# Mutating a minibinder against a DNA repair methyltransferase

The target was methylated-DNA--[protein]-cysteine S-methyltransferase from Eubacteriales.

Target sequence: MEKGCVQTSAGYAGAAWSDNGLVVLTLPEETLSLACEKLDLELLEVSSRWSVNIREAGSKSDFAEKIKTELERYFSGEPTVFTLPVDLSLYSPFRKKALSVVKDIPWGEVRSYGEVAALAGNPRAARAVGGAMGSNRILLVIPCHRVVSHDGSLGGFGGGLSVKRRLLNMEGLKLEKQ

Starting binder sequence: QEFDEFARKVVRAAMRFYFDQVITEEQEEALLDFMREKGITAAQLNRKLKKIARYNDPDPSFDAVLEKLKAQ

Modelled complex:
């Protein structure tokens, strides 16, 4: 596996990827040092589960450059369809299905936890969808911030609800409930 | 000694990134003491803190976070 931090206009994003795609993508941090710390924090669990070596990507990594390009587009405020492949092999079968459903939620739209549960094949599993969203390590490309409560309130978000609200606002959504 | 340095880095990063808090040396030591008492690794503490952040109200106090850790 390879890892690296990419600079964007919104800050430094930490990323890690396998031959099959993204494993970790963090939200941007103000400094390279913070982004690397955040990435290493996320990688504590990944490295223990896979028992794999994680090395720094080369300065001319094509995959890192693609990450940078797509993040720049997203943070410019443009409707964005990410084309970065993702590697979901670390997730349990249900979490993999839920994250795959969430990956398909278009920019500027939201779904409820119950809607994601139904589309993931178990309409009674809204709480398990909440667990799947909390386990998401591939932020933005798997847009767990687009999953909200059925009454329009935000629900949860690992980076805090103020960040979730800002991401949704950037996508043209104004949710009135907190 | 080296464990303590790595563990301090992890607890500071987790509190900053999950809870938007810059913790004091006293608070940092309280988390390290919890780890020693429970016999858990920095990676295990990080996972517990991340889980607490998912289900907590915005801006929990350090004491509230520590209470939730101890309740598990």
């Amino acid at each position: 596996m390879e890892k690296g931090c990419v600079q964007t206009s919104a800050g430094y994003a930490g990323a890690a990827w396998s031959d099959n795609g993204l494993v970790v993508l963090t939200l941007p941090e103000e400094t390279l040092s913070l982004a690397c710390e955040k990435l290493d924090l996320e990688l504590l669990e990944v490295s223990s589960r896979w028992s794999v070596n994680i090395r720094e990507a080369g300065s001319k990594s094509d995959f890192a450059e693609k990450i940078k390009t797509e993040l720049e587009r997203y943070f410019s405020g443009e409707p964005t369809v990410f084309t970065l492949p993702v590697d979901l092999s670390l997730y349990s079968p249900f979490r993999k299905k839920a994250l795959s459903v969430v990956k398909d939620i278009p920019w500027g739209e939201v779904r409820s936890y119950g809607e994601v549960a139904a589309l993931a094949g178990n309409p009674r599993a809204a709480r398990a969808v909440g667990g799947a969203m909390g386990s998401n390590r591939i932020l933005l490309v798997i847009p767990c911030h687009r999953v909200v409560s059925h009454d329009g309130s935000l629900g949860g978000f690992g980076g805090g609800l103020s960040v979730k609200r800002r991401l949704l606002n950037m996508e043209g959504l104004k949710l009135e409930k907190q | 000694q080296e464990f303590d340095e790595f563990a301090r880095k992890v607890v500071r990063a987790a509190m900053r990134f999950y809870f938007d808090q810059v913790i004091t040396e006293e608070q940092e030591e309280a988390l390290l003491d919890f780890m020693r008492e429970k016999g858990i690794t920095a990676a295990q503490l990080n996972r517990k803190l991340k889980k607490i952040a998912r289900y907590n109200d915005p801006d929990p106090s350090f004491d509230a976070v520590l209470e939730k850790l101890k309740a598990q």

Every structure and outcome here was computed, and none was checked by experiment.

## The target helix around L41

Let's begin with F17D and R54S, which together were predicted to destabilize the complex severely compared with the starting design, our reference. Binder F17 had rested against target E29, L34, E37 and K38, while R54 lay on target G134. The mutant could not be placed reliably. An aspartate facing acidic E37 may have been costly, but either mutation could have been responsible, and neither was kept.

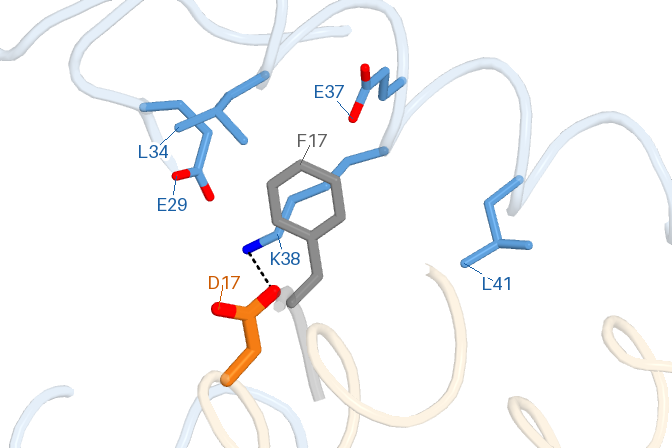
F17D beside target E29, L34, E37, K38 and L41, with the old side chain gray, the new one orange and target residues blue. Only one of the repeated predictions is pictured each time, with dashes for its possible hydrogen bonds; some don't hold up in repeat predictions, and the text doesn't count them.

Next came A43V with D59G, a pair predicted to improve binding. In the binder's third helix, A43 had only grazed target L44, and valine extended that light touch to E45 and S48. Loop position 59 stayed off the target, although nearby D57 gained contact with target L161. The credit could not be divided, and this mutant became the reference.

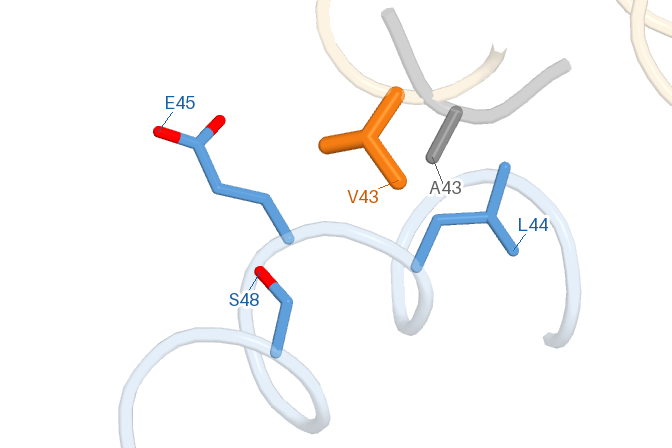
A43V with target L44, E45 and S48.

Combining V10A and R54E was predicted to weaken binding drastically. Binder V10 had leaned on target L44, and R54 had both touched G134 and formed a backbone hydrogen bond with target F157. With one side chain shortened and the other reversed in charge, no trustworthy arrangement emerged, so the reference stood.

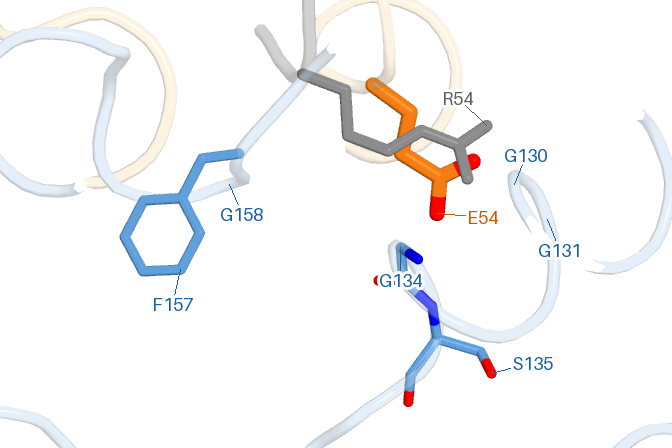
R54E near target G130, G131, G134, S135, F157 and G158.

What about F17V alone? It was predicted to stabilize the complex. Valine, in the binder's first helix, gave up the ring's contacts with target E29 and L34 but held E37, K38 and L41. Meanwhile binder R16 regained a salt bridge to E37 and N46 a hydrogen bond to the L41 backbone, though Y55 left target G155. Perhaps the smaller side chain let the helices settle together. We carried it forward.

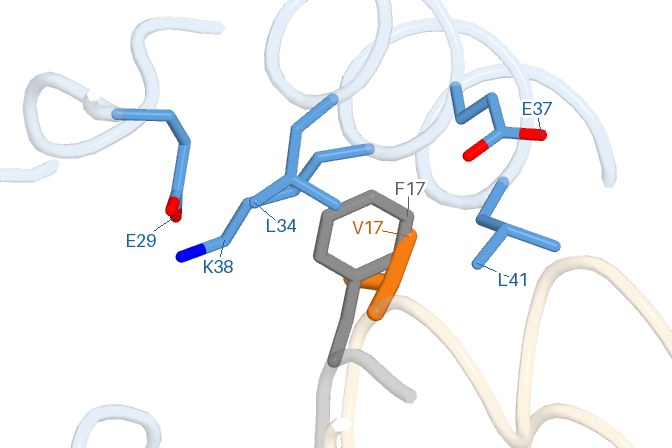
F17V against target E29, L34, E37, K38 and L41.

V17I together with Y18H was predicted to impair binding. Isoleucine touched the same target residues as valine, and histidine still met L41, as tyrosine had. The losses lay elsewhere: binder A13 left L41, and N46 lost its backbone hydrogen bond and its contact with target L44. That suggested a shift in how the helices sat, and the reference was retained.

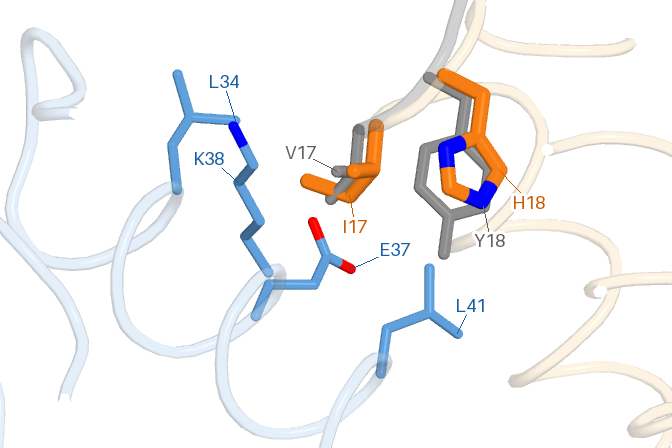
V17I and Y18H with target L34, E37, K38 and L41.

## The glycine-rich loop and its neighbors

With A53L, the prediction was for stronger binding. Alanine in the binder's third helix had just brushed target F157, whereas leucine lay across G159 and G160. Glycines leave the backbone exposed, so a larger nonpolar side chain plausibly found a surface to cover. Binder Y55 also returned to target G155, and N56 gained a backbone hydrogen bond with L161. This became the reference.

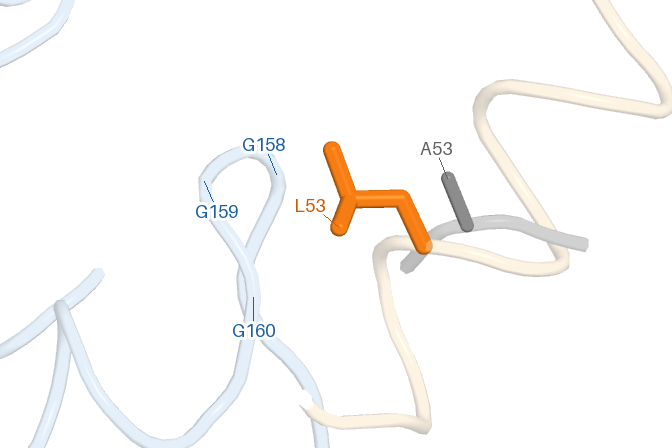
A53L beside target G158, G159 and G160.

P58H was predicted to leave binding essentially unchanged. The proline, in a binder loop, had only skimmed target G159, G160 and S162, and histidine made no lasting contact. Those glancing touches apparently mattered little, and we stayed with proline.

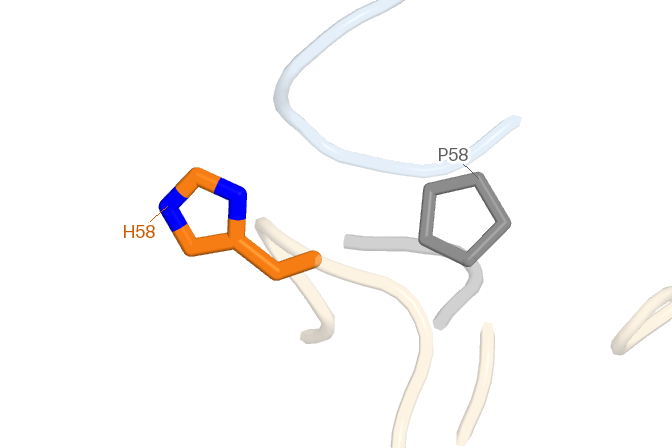
P58H with the old binder laid onto the new pose, and no target residue close enough to draw.

## The helical face and its charged edges

A13G paired with R47W was predicted to destabilize the complex. Glycine reduced the binder's contact with target L41 to a graze, and neighboring A14 lost its contact too. Tryptophan lay against target E45 but could not replace arginine's salt bridge. Since glycine also tends to loosen helices, both mutations were plausible culprits, and both were dropped.

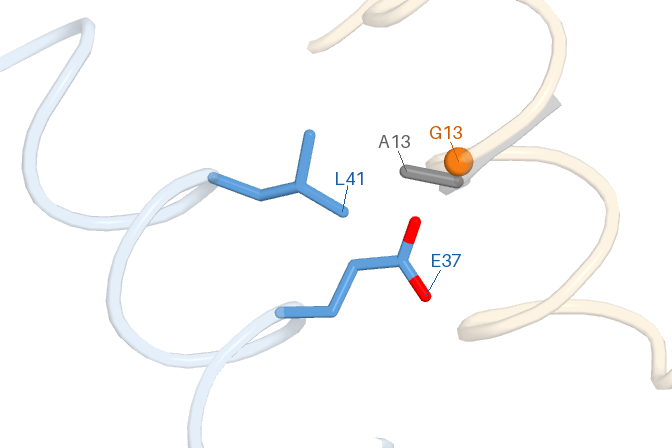
A13G facing target E37 and L41.

For A13L and V17H, the predicted weakening of binding was large. Notice that contacts actually grew: leucine reached target E37 as well as L41, and histidine added L34 and a hydrogen bond to E37. The contacts alone did not explain the outcome, though crowding or a partly buried polar ring might have contributed. The reference stayed.

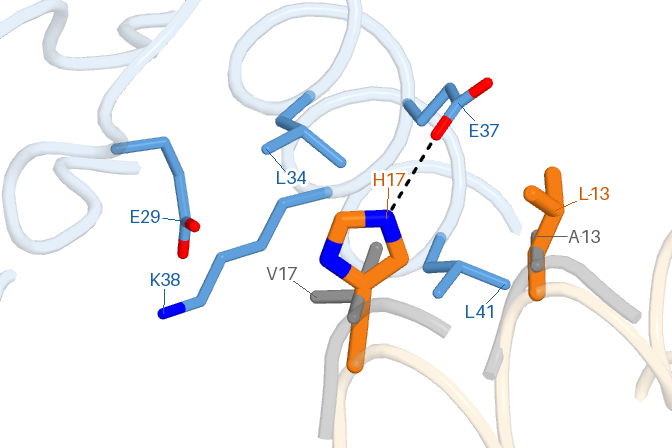
V17H and A13L with target E29, L34, E37, K38 and L41.

## Around F157 and L41

R54S reappeared, now with N56D, and the mutant was predicted to impair binding. In the reference, binder R54 stretched along target M133, G134, G156 and F157. Serine preserved only the backbone hydrogen bond to F157. Aspartate at 56 lost the bond to target L161, and binder Y55 slipped off G155. The hold on this region had thinned at both positions, and neither mutation was kept.

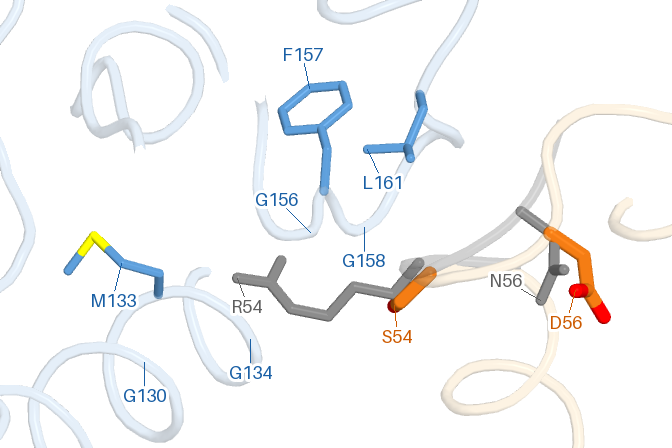
R54S and N56D among target G130, M133, G134, G156, F157, G158 and L161.

Two histidines, Y18H and R54H, were together predicted to weaken binding. H54 hydrogen-bonded to the backbone of target F157 and G158 but no longer reached M133 or G134. H18 only brushed target L41, and binder N46 again lost its hydrogen bond there. New contacts from binder V43 to target L44 and from D57 to S162 evidently did not compensate, so the reference held.

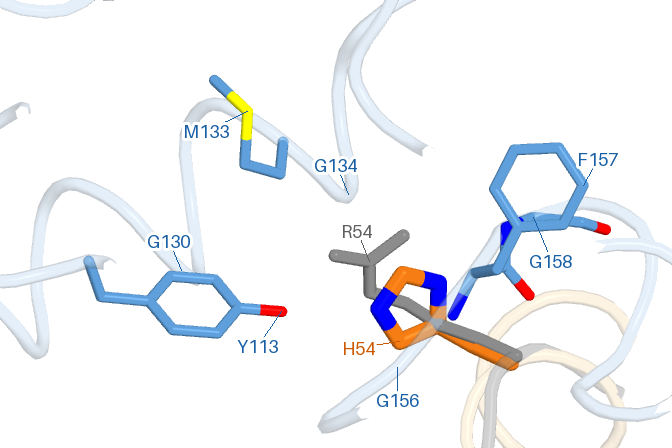
R54H with target Y113, G130, M133, G134, G156, F157 and G158.

## The flanks of the interface

The combination of R16D and D57N was predicted to destabilize the complex sharply. Binder R16 had covered target L34 and paired with E37; aspartate instead put a negative charge beside that glutamate. At the other flank, asparagine kept D57's hydrogen bond to the target S162 backbone but fitted less closely. Repulsion seemed the likelier cause, although it was not tested alone. The mutant was set aside.

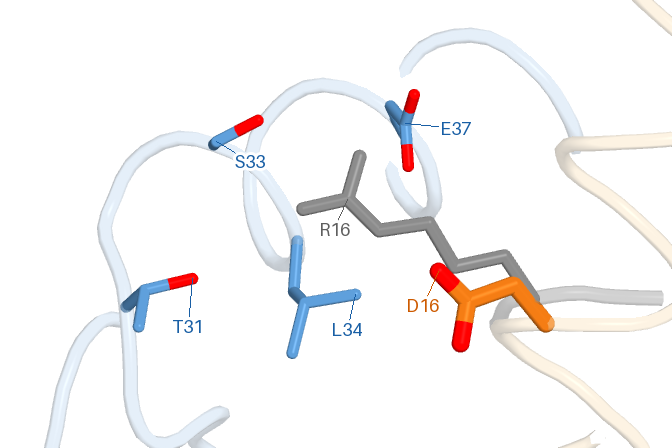
R16D near target T31, S33, L34 and E37.

Binding was predicted to weaken with A13V and N56F. Valine added contact with target E37, but binder V17 lost that residue and A14 lost L41. Phenylalanine kept the backbone bond to target L161, and binder D57 gained L161 and a salt bridge to R165, while R54 left G156. The mutant may simply have seated less well, and it was not adopted.

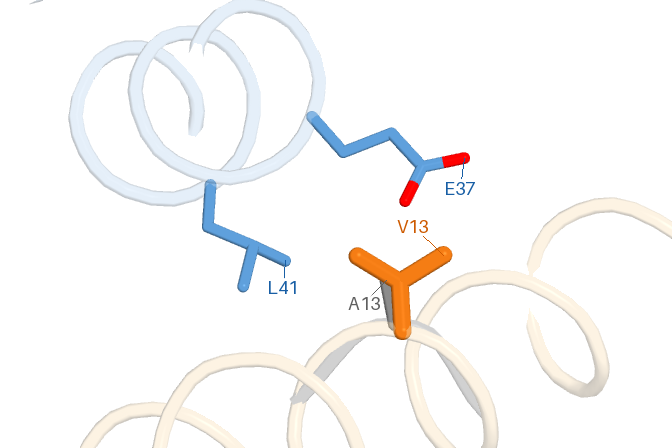
A13V against target E37 and L41.

L53F with P58N made no appreciable difference to predicted binding. The ring covered target G159 and G160, as leucine had, and added G158, while N58 stayed clear of the target. Binder D57 traded its bond to S162 for contacts with L161 and R165. Position 53 seemed to accept either large nonpolar side chain, and the reference remained.

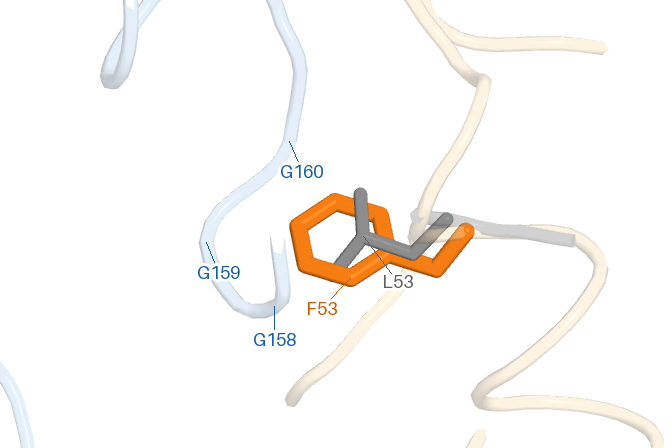
L53F over target G158, G159 and G160.

## E42, L41 and their surroundings

On its own, K50N was predicted to impair binding. The lysine in the binder's third helix had formed a salt bridge with target E42. Asparagine, shorter and neutral, merely grazed G158, and the binder also lost the contacts of Y55 with G155 and N56 with L161. That charge pair may have helped position the whole end of the helix. Lysine stayed.

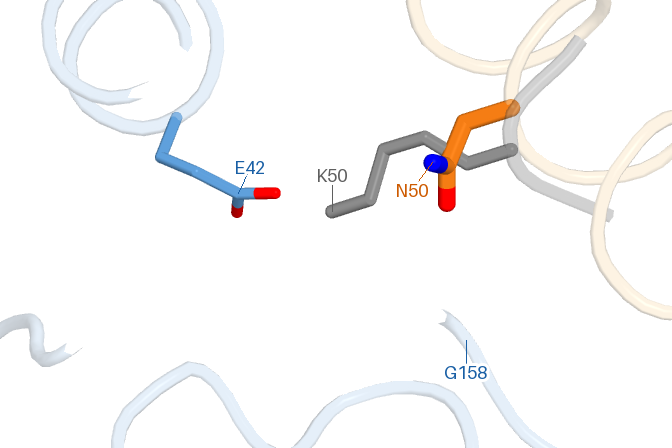
K50N with target E42 and G158.

Another single mutation, Y18M, was predicted to destabilize the complex. Tyrosine had pressed against target L41, but methionine made no persistent contact, and a new hydrogen bond from binder D57 to target S162 did not make up for it. A broad, rigid ring seemed to suit this spot, consistent with the earlier Y18H mutants, so we kept tyrosine.

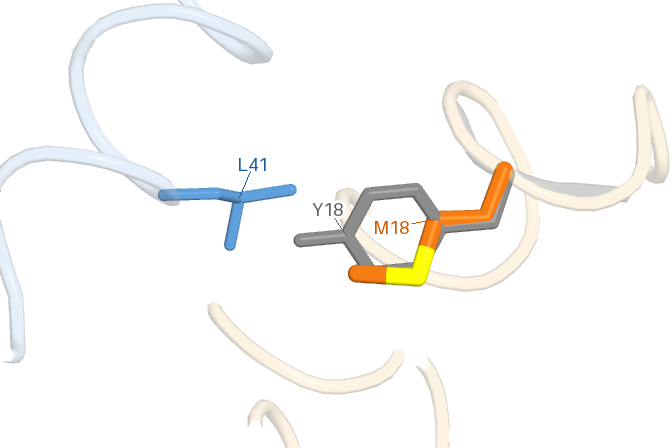
Y18M beside target L41.

## The periphery

F6L and N56S were jointly predicted to strengthen binding. Leucine touched target L44 more lightly than phenylalanine had, and binder V43 settled onto L44 as N46 left it. Serine preserved the backbone bond to target L161, while binder D57 exchanged its S162 bond for L161 and the R165 salt bridge. That bridge had also appeared in mutants that brought no gain, so it was not a sufficient explanation. Both mutations entered the reference.

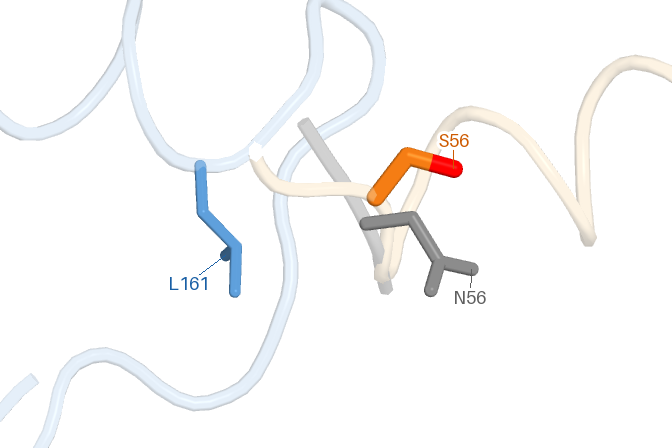
N56S next to target L161.

T41N with L45I was predicted to weaken binding. Neither binder position, one in a loop and one in the third helix, engaged the target before or after. Yet binder R16 lost target S33 and L34, and L53 lost G159. The effect was presumably indirect, perhaps through the binder's own fold, and the pair was rejected.

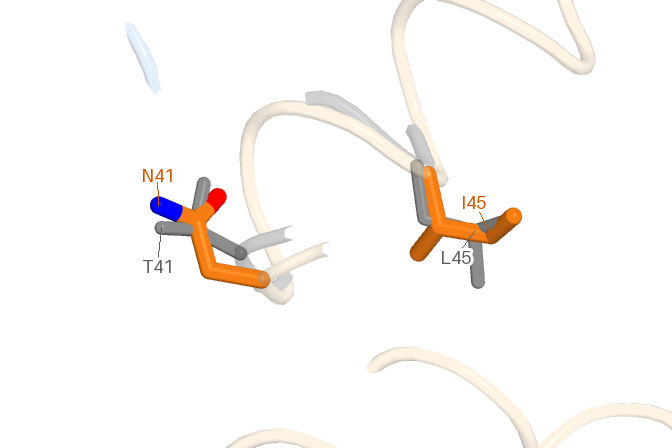
T41N and L45I, with no target residue close enough to draw.

## The complex as a whole

The best design carried F6L, F17V, A43V, A53L, N56S and D59G. It was predicted to bind far more strongly than the starting design, with a confidently modelled interface.

Final binder sequence: QEFDELARKVVRAAMRVYFDQVITEEQEEALLDFMREKGITAVQLNRKLKKILRYSDPGPSFDAVLEKLKAQ

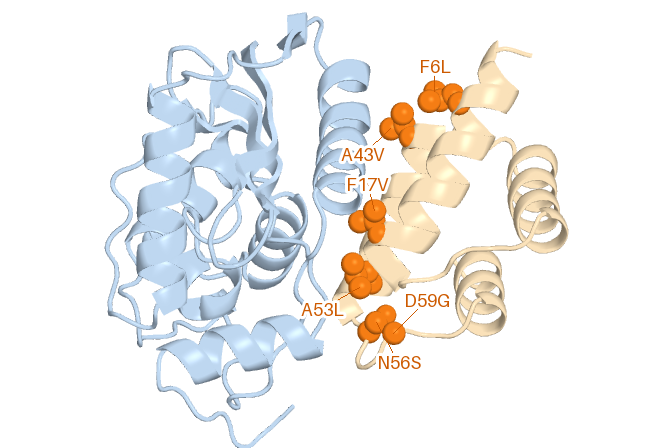
The whole final complex, with the target pale blue, the binder pale orange and side chains that differ from the start as orange spheres.

So what did this target want? On its helix around L41 and L44, the predictions favored a close, largely nonpolar fit from binder V10, A13, V17, Y18 and V43, with N46 bonded to the L41 backbone. Single mutations supported valine over phenylalanine at 17 and tyrosine over methionine at 18. Alanine looked preferable at 13, although its replacements always came with another mutation.

Along that helix's acidic edge, the predictions favored positive partners: binder R16 for target E37, R47 for E45 and, most directly supported, K50 for E42.

At the glycine-rich loop, they favored a large nonpolar side chain at binder position 53 and a long arginine at 54, reaching target M133 and G134, with Y55 covering G155 and G156. Binder positions 54 and 56 supplied backbone hydrogen bonds, and D57 met target L161 and R165. Position 58 was tolerant.

The predictions argued against acidic residues facing E37, shortening or reversing R54, and adding bulk at 13 and 17, though this evidence came mostly from paired mutations. They also cautioned against assuming that extra contacts would help, or that residues away from the interface were free to change.